Designing a minibinder against ribosomal protein uS2

The target is small ribosomal subunit protein uS2 from Acidobacterium capsulatum: MANITMKELLEAGVHFGHQTKRWDPRMKEYIFGERNGIYIIDLQKTLKMFKDASKYVTDMCAQGKVILFVGTKRQAQDAIAEEANRCGMYYINNRWLGGLLTNWVTVQKSVKRLQELDEMATDGRYDLLTKKEVIRLERERKHLQANLAGIKNMRRLPDAIFVVDSNNEAIAVKEARKLGIPVVAVVDTNCDPTVVDYVIPGNDDALRAIRLFTSKIADSVIEGVQMVGDKQFAAEMEGVNTDVQAVAEGEEAPAAEVAAPVAEAAAETEDVDLEAALGGGIRKSPAVVNALDEAEAAESL

The starting binder has 76 residues: QSTFSFGSSDEESQEYMPIIIEEFKELLPEVEEVDPELGEEFKRLIREFEEEDDLEKKKEIFFELLEIFREYLEKR

In silico complex, binder last:
Amino acid sequence: MANITMKELLEAGVHFGHQTKRWDPRMKEYIFGERNGIYIIDLQKTLKMFKDASKYVTDMCAQGKVILFVGTKRQAQDAIAEEANRCGMYYINNRWLGGLLTNWVTVQKSVKRLQELDEMATDGRYDLLTKKEVIRLERERKHLQANLAGIKNMRRLPDAIFVVDSNNEAIAVKEARKLGIPVVAVVDTNCDPTVVDYVIPGNDDALRAIRLFTSKIADSVIEGVQMVGDKQFAAEMEGVNTDVQAVAEGEEAPAAEVAAPVAEAAAETEDVDLEAALGGGIRKSPAVVNALDEAEAAESL
Amino acid sequence: QSTFSFGSSDEESQEYMPIIIEEFKELLPEVEEVDPELGEEFKRLIREFEEEDDLEKKKEIFFELLEIFREYLEKR
């Protein structure tokens, strides 16, 4: 149930638009008014447009489609990862790599490289290398992990993207548009709404506003995914009564499992490739620990 | 100096502001809990908004309410 209320919008400060001197004239229809350089977003329009976006997200997920959550600004990073994980979808929260969508084949190779490095870090092969080599590999692994952790199990291009701050994520939006991938976005007063398919007018800078929209989109995903499970369960019960019973006869509580098949198929493919390439591993080297600390420090900024 | 020239029309403002005011009334106890002095001012401005007949004065009171609500959000 992805309902959003006027009280929730007000308490999250969604209506306080960008305080800079610039606003996008194409946002005019979503702005209630302005005072002292502060633009106030019309929350009635936000409510209506969020309901449209939520319905779209639920409907696409009910068809077994997948959505990529995108938000790399500091205020969005944690919410994007947490909510995408909660609803079983994928995310980019650190840095959008140019070509992530438009050059998907290369991105898949980078994911396989990350998995290879993860195996080397855990299978003892680092102990066979110089400290200099281990430091270099750990920098690469940390960099890939920071950028690709959220898409390790994304087997194919997403069917839609959810974006916090369409200006900050302009590259992701341009790539999605080039490929015809629908864009759902939280769009502040300084952003161009015409490049977004499902506009959610709102504050894209306040932590509470970002968490509100992101969590409600994740709720919409969960609702749609549960509809897939319910339909598949009902079909299995009906199919039992007439003819050749399929393999699935023993699987009774499938709702959570149905959500997993799309993601699990991607994971199974990655797991097989990873095991074949790497063979397990480890790491206990002090250089590895130092490299991890450095990557985490940079990432936390 | 506020202006509504590239925002909501007067008709849209007359529809929008009362909706937000009703939500402010529901939120008043929470504003009072966080800061009783701020809550007293919030309550007074809500009353002034409802008693005011002039649209431009209503808009000014409404923006004052938005500023107080922003302060509440920062304090809670």
């Amino acid at each position: 149930m992805a309902n959003i209320t006027m009280k929730e919008l007000l308490e999250a400060g969604v209506h306080f638009g960008h305080q800079t001197k610039r606003w996008d004239p194409r946002m005019k229809e979503y702005i209630f008014g302005e005072r002292n350089g502060i633009y106030i977003i019309d929350l009635q329009k936000t409510l209506k447009m969020f309901k449209d976006a939520s319905k779209y997200v639920t409907d696409m997920c009910a068809q077994g489609k997948v959505i990529l959550f995108v938000g790399t600004k500091r205020q969005a990073q944690d919410a994007i990862a947490e909510e995408a994980n909660r609803c079983g979808m994928y995310y980019i929260n650190n840095r959008w790599l140019g070509g992530l969508l438009t050059n998907w084949v290369t991105v898949q190779k980078s994911v396989k490289r990350l998995q290879e490095l993860d195996e080397m870090a855990t299978d003892g092969r680092y102990d066979l290398l110089t400290k200099k080599e281990v430091i270099r590999l750990e920098r690469e692994r940390k960099h890939l992990q920071a950028n690709l952790a959220g898409i390790k199990n994304m087997r194919r291009l997403p069917d839609a993207i959810f974006v916090v701050d369409s200006n900050n994520e302009a590259i992701a939006v341009k790539e999605a548009r080039k490929l015809g991938i629908p864009v759902v976005a939280v769009v502040d007063t300084n952003c161009d709404p015409t490049v977004v398919d499902y506009v959610i007018p709102g504050n894209d800078d306040a932590l509470r506003a970002i968490r509100l929209f992101t969590s409600k989109i994740a709720d919409s995903v969960i609702e749609g995914v549960q509809m897939v499970g319910d339909k598949q369960f009902a079909a299995e019960m009906e199919g039992v009564n007439t003819d050749v019973q399929a393999v699935a006869e023993g699987e009774e509580a499938p709702a959570a499992e149905v959500a997993a098949p799309v993601a699990e198929a991607a994971a199974e493919t990655e797991d097989v490739d990873l095991e074949a390439a790497l063979g397990g591993g480890i790491r206990k080297s002090p250089a590895v620990v130092n490299a991890l600390d450095e990557a985490e420090a940079a990432e936390s900024l | 100096q506020s202006t509504f020239s590239f925002g909501s029309s007067d008709e849209e403002s007359q529809e929008y502001m009362p909706i937000i005011i009703e939500e402010f009334k529901e939120l008043l106890p929470e504003v009072e809990e966080v800061d009783p002095e701020l809550g007293e001012e919030f309550k007074r401005l809500i009353r002034e908004f409802e008693e005011e007949d002039d649209l431009e004065k209503k808009k000014e009171i409404f923006f004052e309410l938005l500023e107080i609500f922003r302060e509440y959000l920062e304090k809670r």

The site on the target includes a helical patch around M6 and L10, a loop bearing H15 and F16, strands carrying F32 to R35 and I40, and nearby D42 to Q44. The binder meets it mainly through an N-terminal loop and helices 1 and 3. All structures and outcomes here are computed predictions, and real binding may differ. Each mutant is made from, and compared with, the best design so far, called the template.

1. What does F6K do in the binder's N-terminal loop? It leaves the predicted stability of the complex about the same. F6 rests against target W23 and Y39, and lysine keeps that packing while adding a hydrogen bond to Y39. Its long carbon chain seems an adequate substitute for the ring. The template stays.

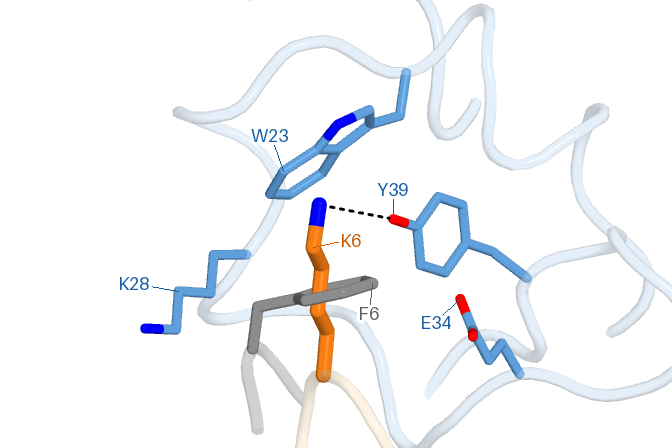
F6K near target W23, K28, E34 and Y39, with the old side chain gray, the new one orange and target residues blue. These views use one predicted model apiece and draw its polar contacts as dashes; some don't hold up in repeat predictions, and the text doesn't count them.

2. How do S8M, S13M, I19Y and L66G fare together? They are predicted to destabilize the complex greatly and are dropped. In the template, binder S8 pairs its backbone with target I31 and F32, binder L66 lies against target I40, and the other edited residues only graze the target. Glycine may weaken helix 3, but the mutant cannot be placed reliably, and no edit can be singled out.

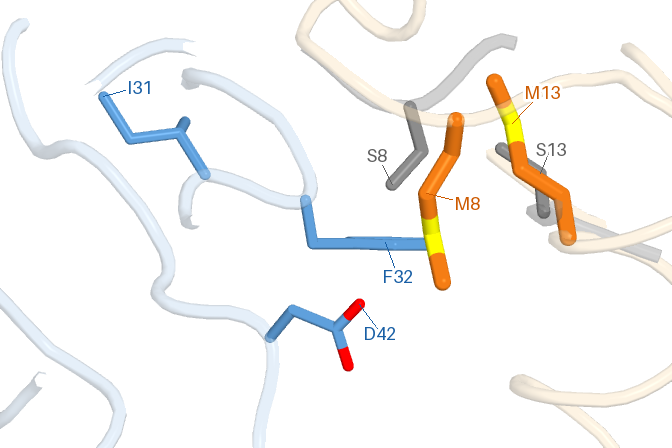
S8M and S13M beside target I31, F32 and D42.

3. What follows from the loop edit S5D? Predicted stability hardly changes, so the template stands. Serine and aspartate both merely brush target K28, apparently too lightly for the opposite charges to matter. Binder F6 gains contact with target I31, and binder S8 a hydrogen bond to target D42, without a net benefit.

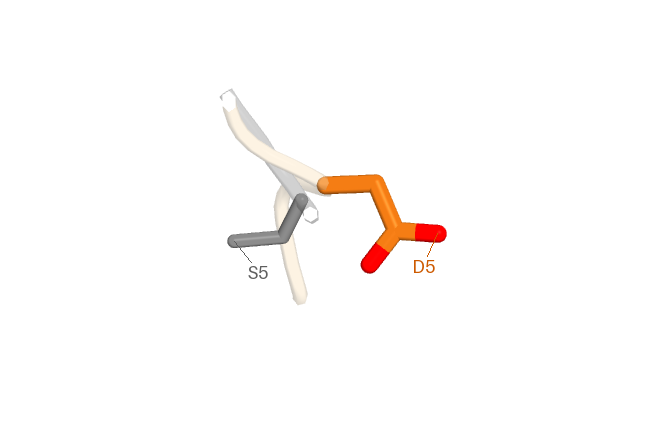
S5D, with no target residue close enough to draw.

4. Does shortening an acid in helix 3, through E64D, matter? Yes, it is predicted to stabilize the complex, and this mutant becomes the template. E64 scarcely meets target R35, whereas D64 forms a salt bridge with it, joining binder E60 and E67. Since the charge is unchanged, the gain probably comes from better placement of the carboxylate. Binder F6 also picks up contact with target I31.

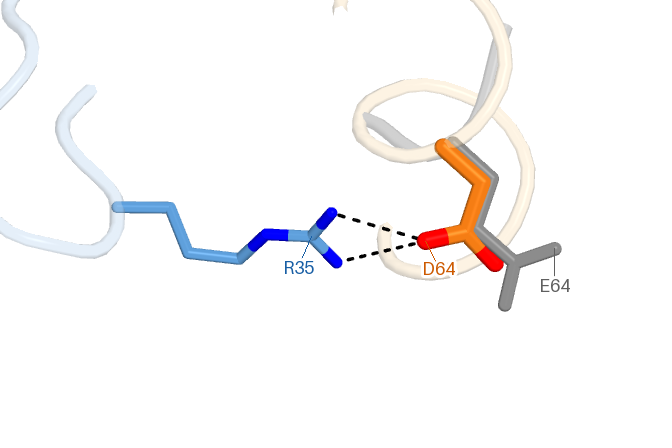
E64D beside target R35.

5. What happens with F4A, Y16W, E60Y and R70E? A large destabilization is predicted, and the mutant is set aside with no dependable pose. In the template, binder Y16 nestles among target F32, D42 and Q44 and hydrogen-bonds to the target's L43 backbone. Binder E60 pairs with target R35, binder R70 leans on target F16, and binder F4 has no lasting contact. Losing the tyrosine hydroxyl or the salt bridge could hurt, as could reversing a charge, but these effects cannot be separated.

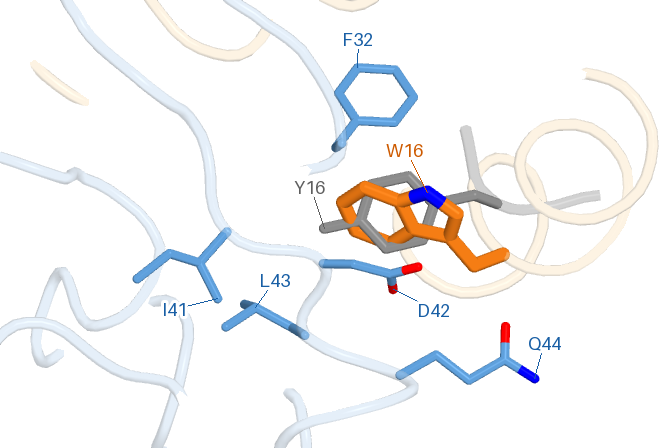
Y16W among target F32, I41, D42, L43 and Q44.

6. What about S5I, E12K, F24Y and L66N? Together they are predicted to stabilize the complex, and all enter the template. Where E12 has no steady partner, K12 makes a salt bridge with target D42 and a hydrogen bond to target Q44. Y24 keeps the ring against target L10 and adds a hydrogen bond to target H15. N66 lies against target I40 as leucine does, and I5 only skims the surface. The new polar links plausibly explain the gain, though none of these edits is tested alone.

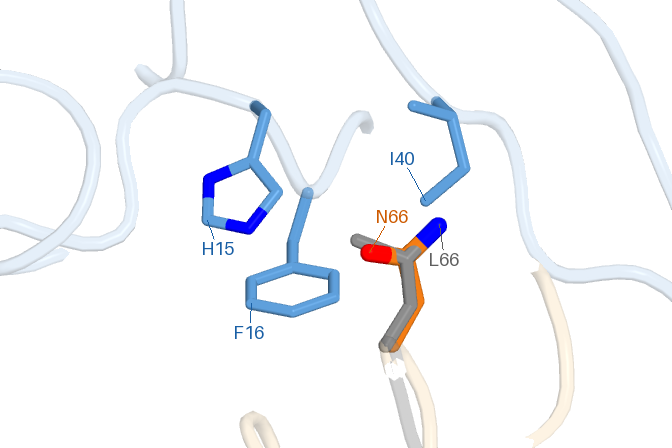
L66N near target H15, F16 and I40.

7. Does the charge reversal E74R make a difference? The complex is predicted to be about as stable as before, and the edit is not kept. Neither side chain at this helix 3 position engages the target steadily, which probably explains the tolerance. Nearby, binder R70 gains a hydrogen bond to target Q19.

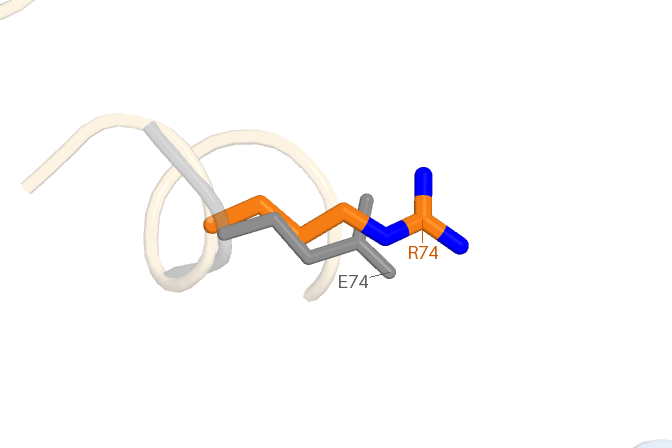
E74R, with no target residue within drawing range.

8. How does the complex respond to E15V, E60D, E67F and R76M? The set is predicted to destabilize it and is discarded. D60 retains a backbone hydrogen bond to target R35 but loses the salt bridge, while F67 trades its predecessor's salt bridge for packing against target R35 and I38. M76 gives up arginine's hydrogen bond to the target's E11 backbone, and V15 loses a faint contact with target Q44. Removing charge partners from R35 is a likely contributor.

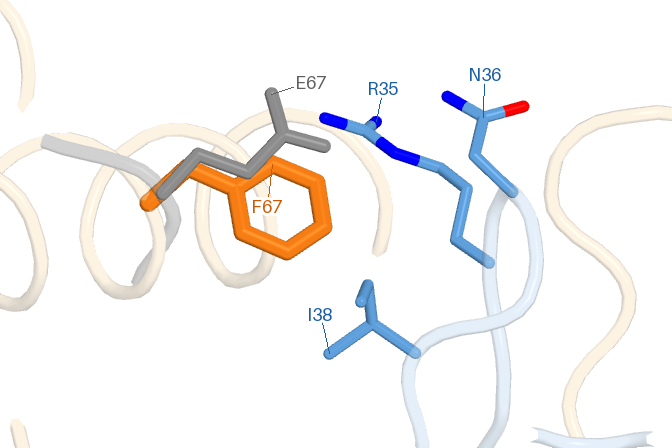
E67F beside target R35, N36 and I38.

9. What does Y16E do on its own? It is predicted to destabilize the complex, so tyrosine stays. Binder Y16 fits against target F32, D42 and Q44 and hydrogen-bonds to the backbone of target I41 and L43. Glutamate keeps only the Q44 packing and brings a negative charge close to D42. The aromatic ring and neutral hydroxyl appear to suit this spot better than an acid.

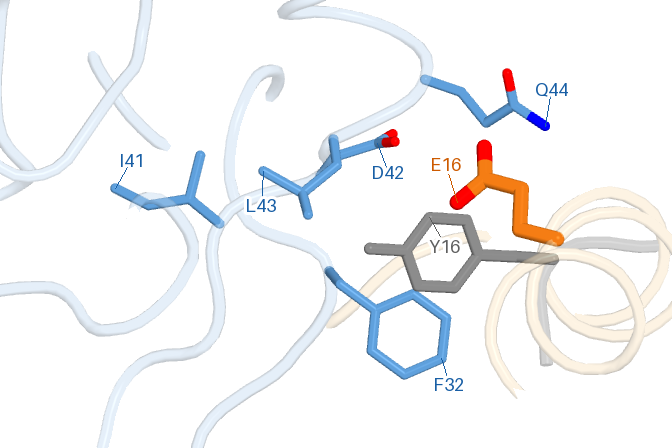
Y16E among target F32, I41, D42, L43 and Q44.

10. What comes of trimming a helix 1 side chain with I21V? The prediction is essentially unchanged, as is the template. Neither residue has a persistent target contact, so removing a carbon here presumably takes nothing from the interface.

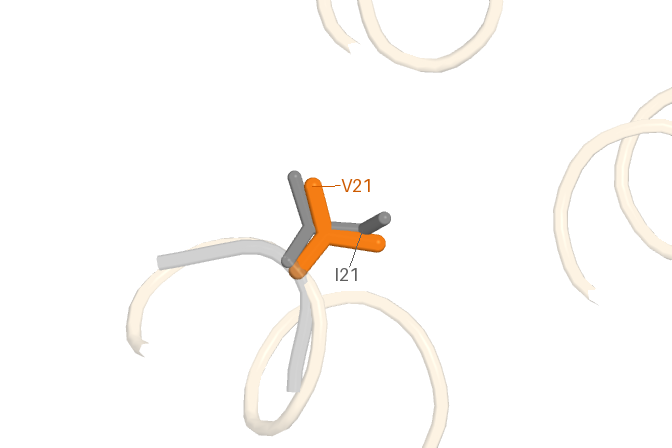
I21V, with no target residue near enough to show.

11. How do Y16F, M17L, Y24D and N66K behave as a group? They are predicted to destabilize the complex severely and are not retained. The edits remove the hydroxyl of Y16, which bonds to the target backbone, and the aromatic side chain of Y24, which meets target L10 and H15. They also alter the residues lying against target F32 and I40. New charges beside hydrophobic surface may be costly, but without a trustworthy pose the cause remains open.

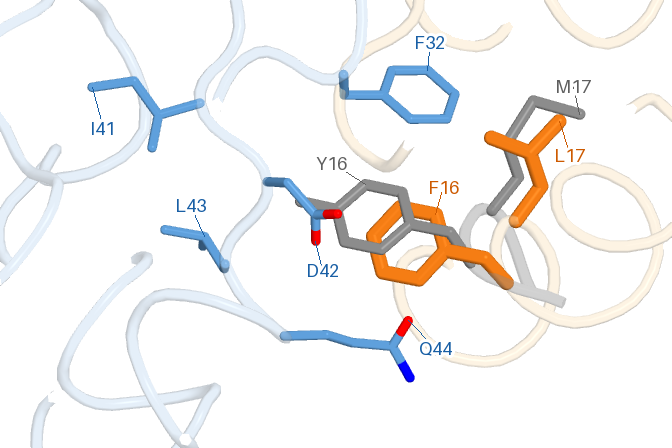
Y16F and M17L laid onto the template's pose, with target F32, I41, D42, L43 and Q44.

12. What is the effect of F4R in the loop? It is predicted neither to stabilize nor to destabilize the complex appreciably, and F4 stays. Phenylalanine rests against target E34, whereas arginine forms a salt bridge and a backbone pairing with it. These attractive contacts do not explain the flat result, although exposed salt bridges often yield little because water competes for both partners.

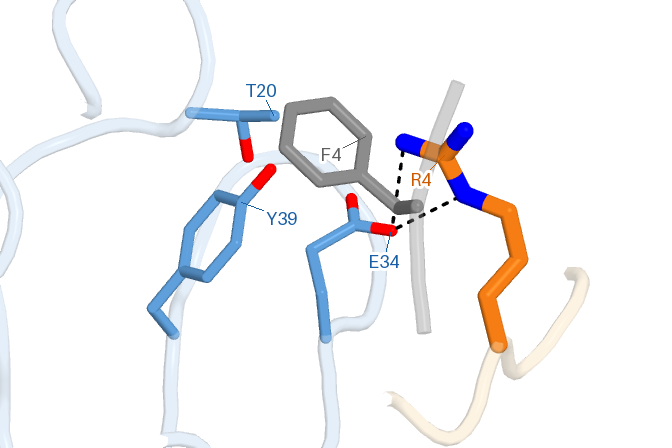
F4R with the old binder laid onto the new pose, near target T20, E34 and Y39.

13. Where do I5K, F6L, I20F and F63L lead? The predicted result is a strongly destabilized complex, so the template holds. F20 extends the contact with target M6 and L10 to H15 and L43. However, F63 spans target G33, E34, R35 and I40, while L63 meets only F32 and R35. In the loop, L6 loses the packing against target E34 and K5 has no steady partner. Poorer coverage of the strands may be responsible, or the larger F20 may crowd its site.

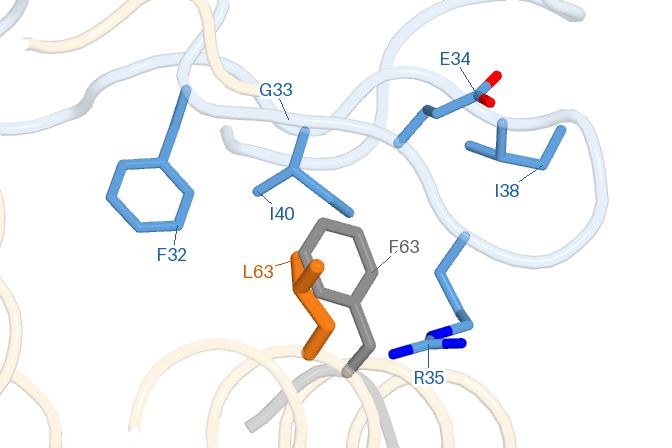
F63L against target F32, G33, E34, R35, I38 and I40.

14. What if the loop takes Q1S, F4R, I5T and S8F at once? Predicted stability stays about level, and none is carried forward. F8 touches target F32 and D42 but lacks serine's hydrogen bonds to F32. Meanwhile, binder F6 and R4 pair their backbones with target F32 and E34 respectively, T5 settles against F32, and S1 remains peripheral. The loop seems able to exchange one way of holding the strand for another.

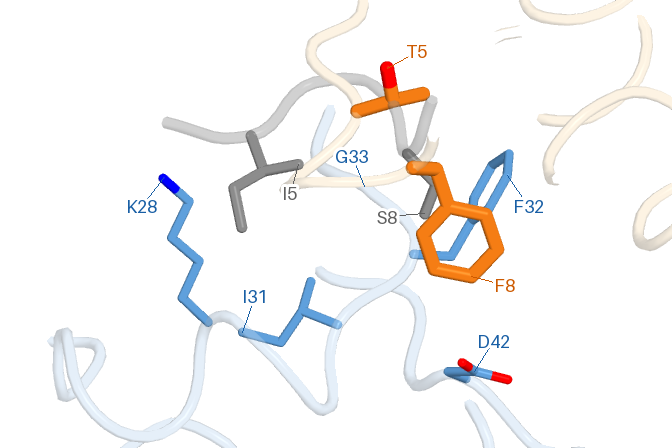
S8F and I5T near target K28, I31, F32, G33 and D42.

15. What does F63V do alone? It is predicted to destabilize the complex greatly and is rejected. Valine retains contact with target R35 but loses the ring's packing against G33, E34 and I40. Binder E60 also loses its salt bridge and hydrogen bond to R35. The phenylalanine therefore seems both to cover the strands and to support neighbouring contacts, which makes F63L a stronger suspect in mutant 13.

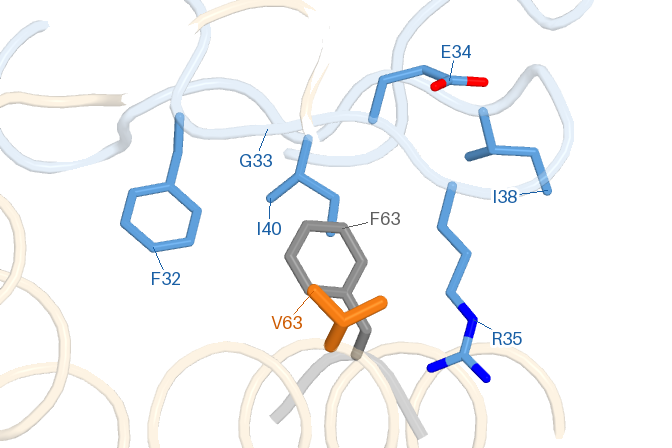
F63V against target F32, G33, E34, R35, I38 and I40.

16. How does a mutant with F4Q, I5V, S13D and L73I compare? Its edits are predicted to destabilize the complex and are left behind. D13 and I73 preserve contacts with target F32 and F16 respectively. Q4 pairs its backbone with target E34, and binder V5 and F6 engage target F32, but binder S8 loses packing and a hydrogen bond there. A similar loop shift is tolerated in mutant 14, so the contacts give no clear explanation. Placing an acid against the F32 ring is one possible cost.

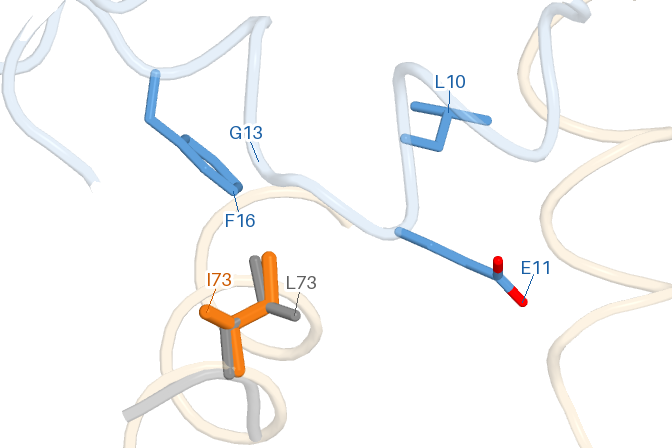
L73I near target L10, E11, G13 and F16.

17. What results from E30Q, E60D, L73E and R76Q? The complex is predicted to be sharply destabilized, and the template stays. E30Q removes a like charge near target E11. The other edits alter a salt bridge partner of target R35, put an acid where leucine meets target F16, and replace the arginine bonded to the target's E11 backbone. Any of these could outweigh the relieved repulsion, but the mutant's placement is too uncertain to tell.

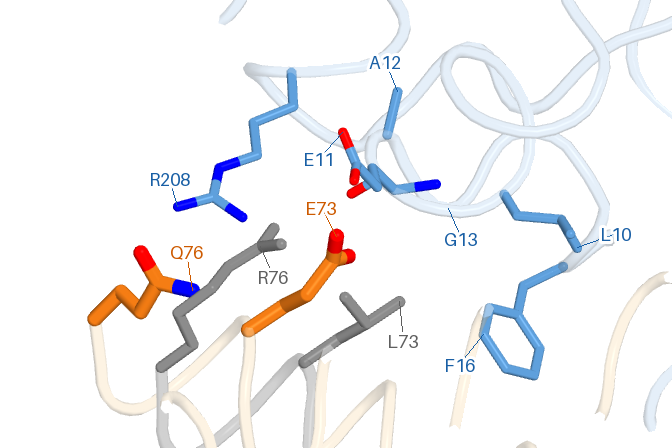
L73E and R76Q near target L10, E11, A12, G13, F16 and R208.

The best design is mutant 6, which carries E64D together with S5I, E12K, F24Y and L66N. It has a confidently modelled interface and is predicted to form a far more stable complex than the starting binder. Its sequence is: QSTFIFGSSDEKSQEYMPIIIEEYKELLPEVEEVDPELGEEFKRLIREFEEEDDLEKKKEIFFDLNEIFREYLEKR

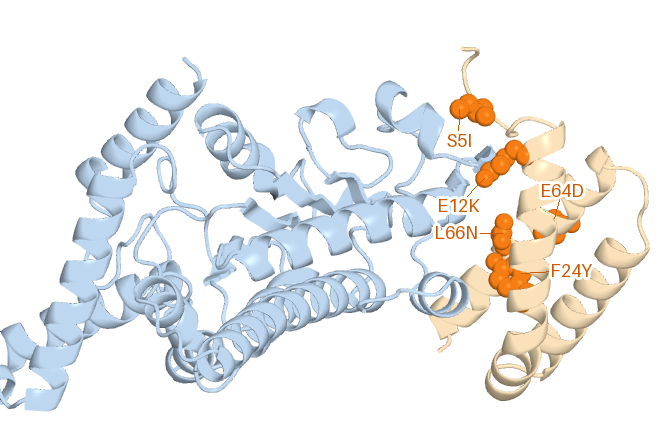
The final complex, with the target pale blue, the binder pale orange and the side chains that differ from the start as orange spheres.

Against this target, the predictions favor aromatic anchors surrounded by well-placed polar groups. Single edits give the clearest support to binder F63, a large ring across the target's strands, to binder Y16, which combines packing with hydrogen bonds to the target backbone, and to binder D64, a short acid facing target R35. Combined edits suggest keeping binder E60 and E67 around that arginine, K12 opposite target D42, and Y24 against target L10 and H15. Binder I20, F69 and L73 supply hydrophobic cover for target M6, L10 and F16, though their separate contributions are untested.

The predictions disfavor shrinking binder F63, placing an acid at binder position 16 and, less certainly, stripping charge partners from target R35 or setting new charges against hydrophobic surface. Edits confined to the binder's N-terminal loop or to positions away from the target make little predicted difference, even when they add a hydrogen bond or salt bridge.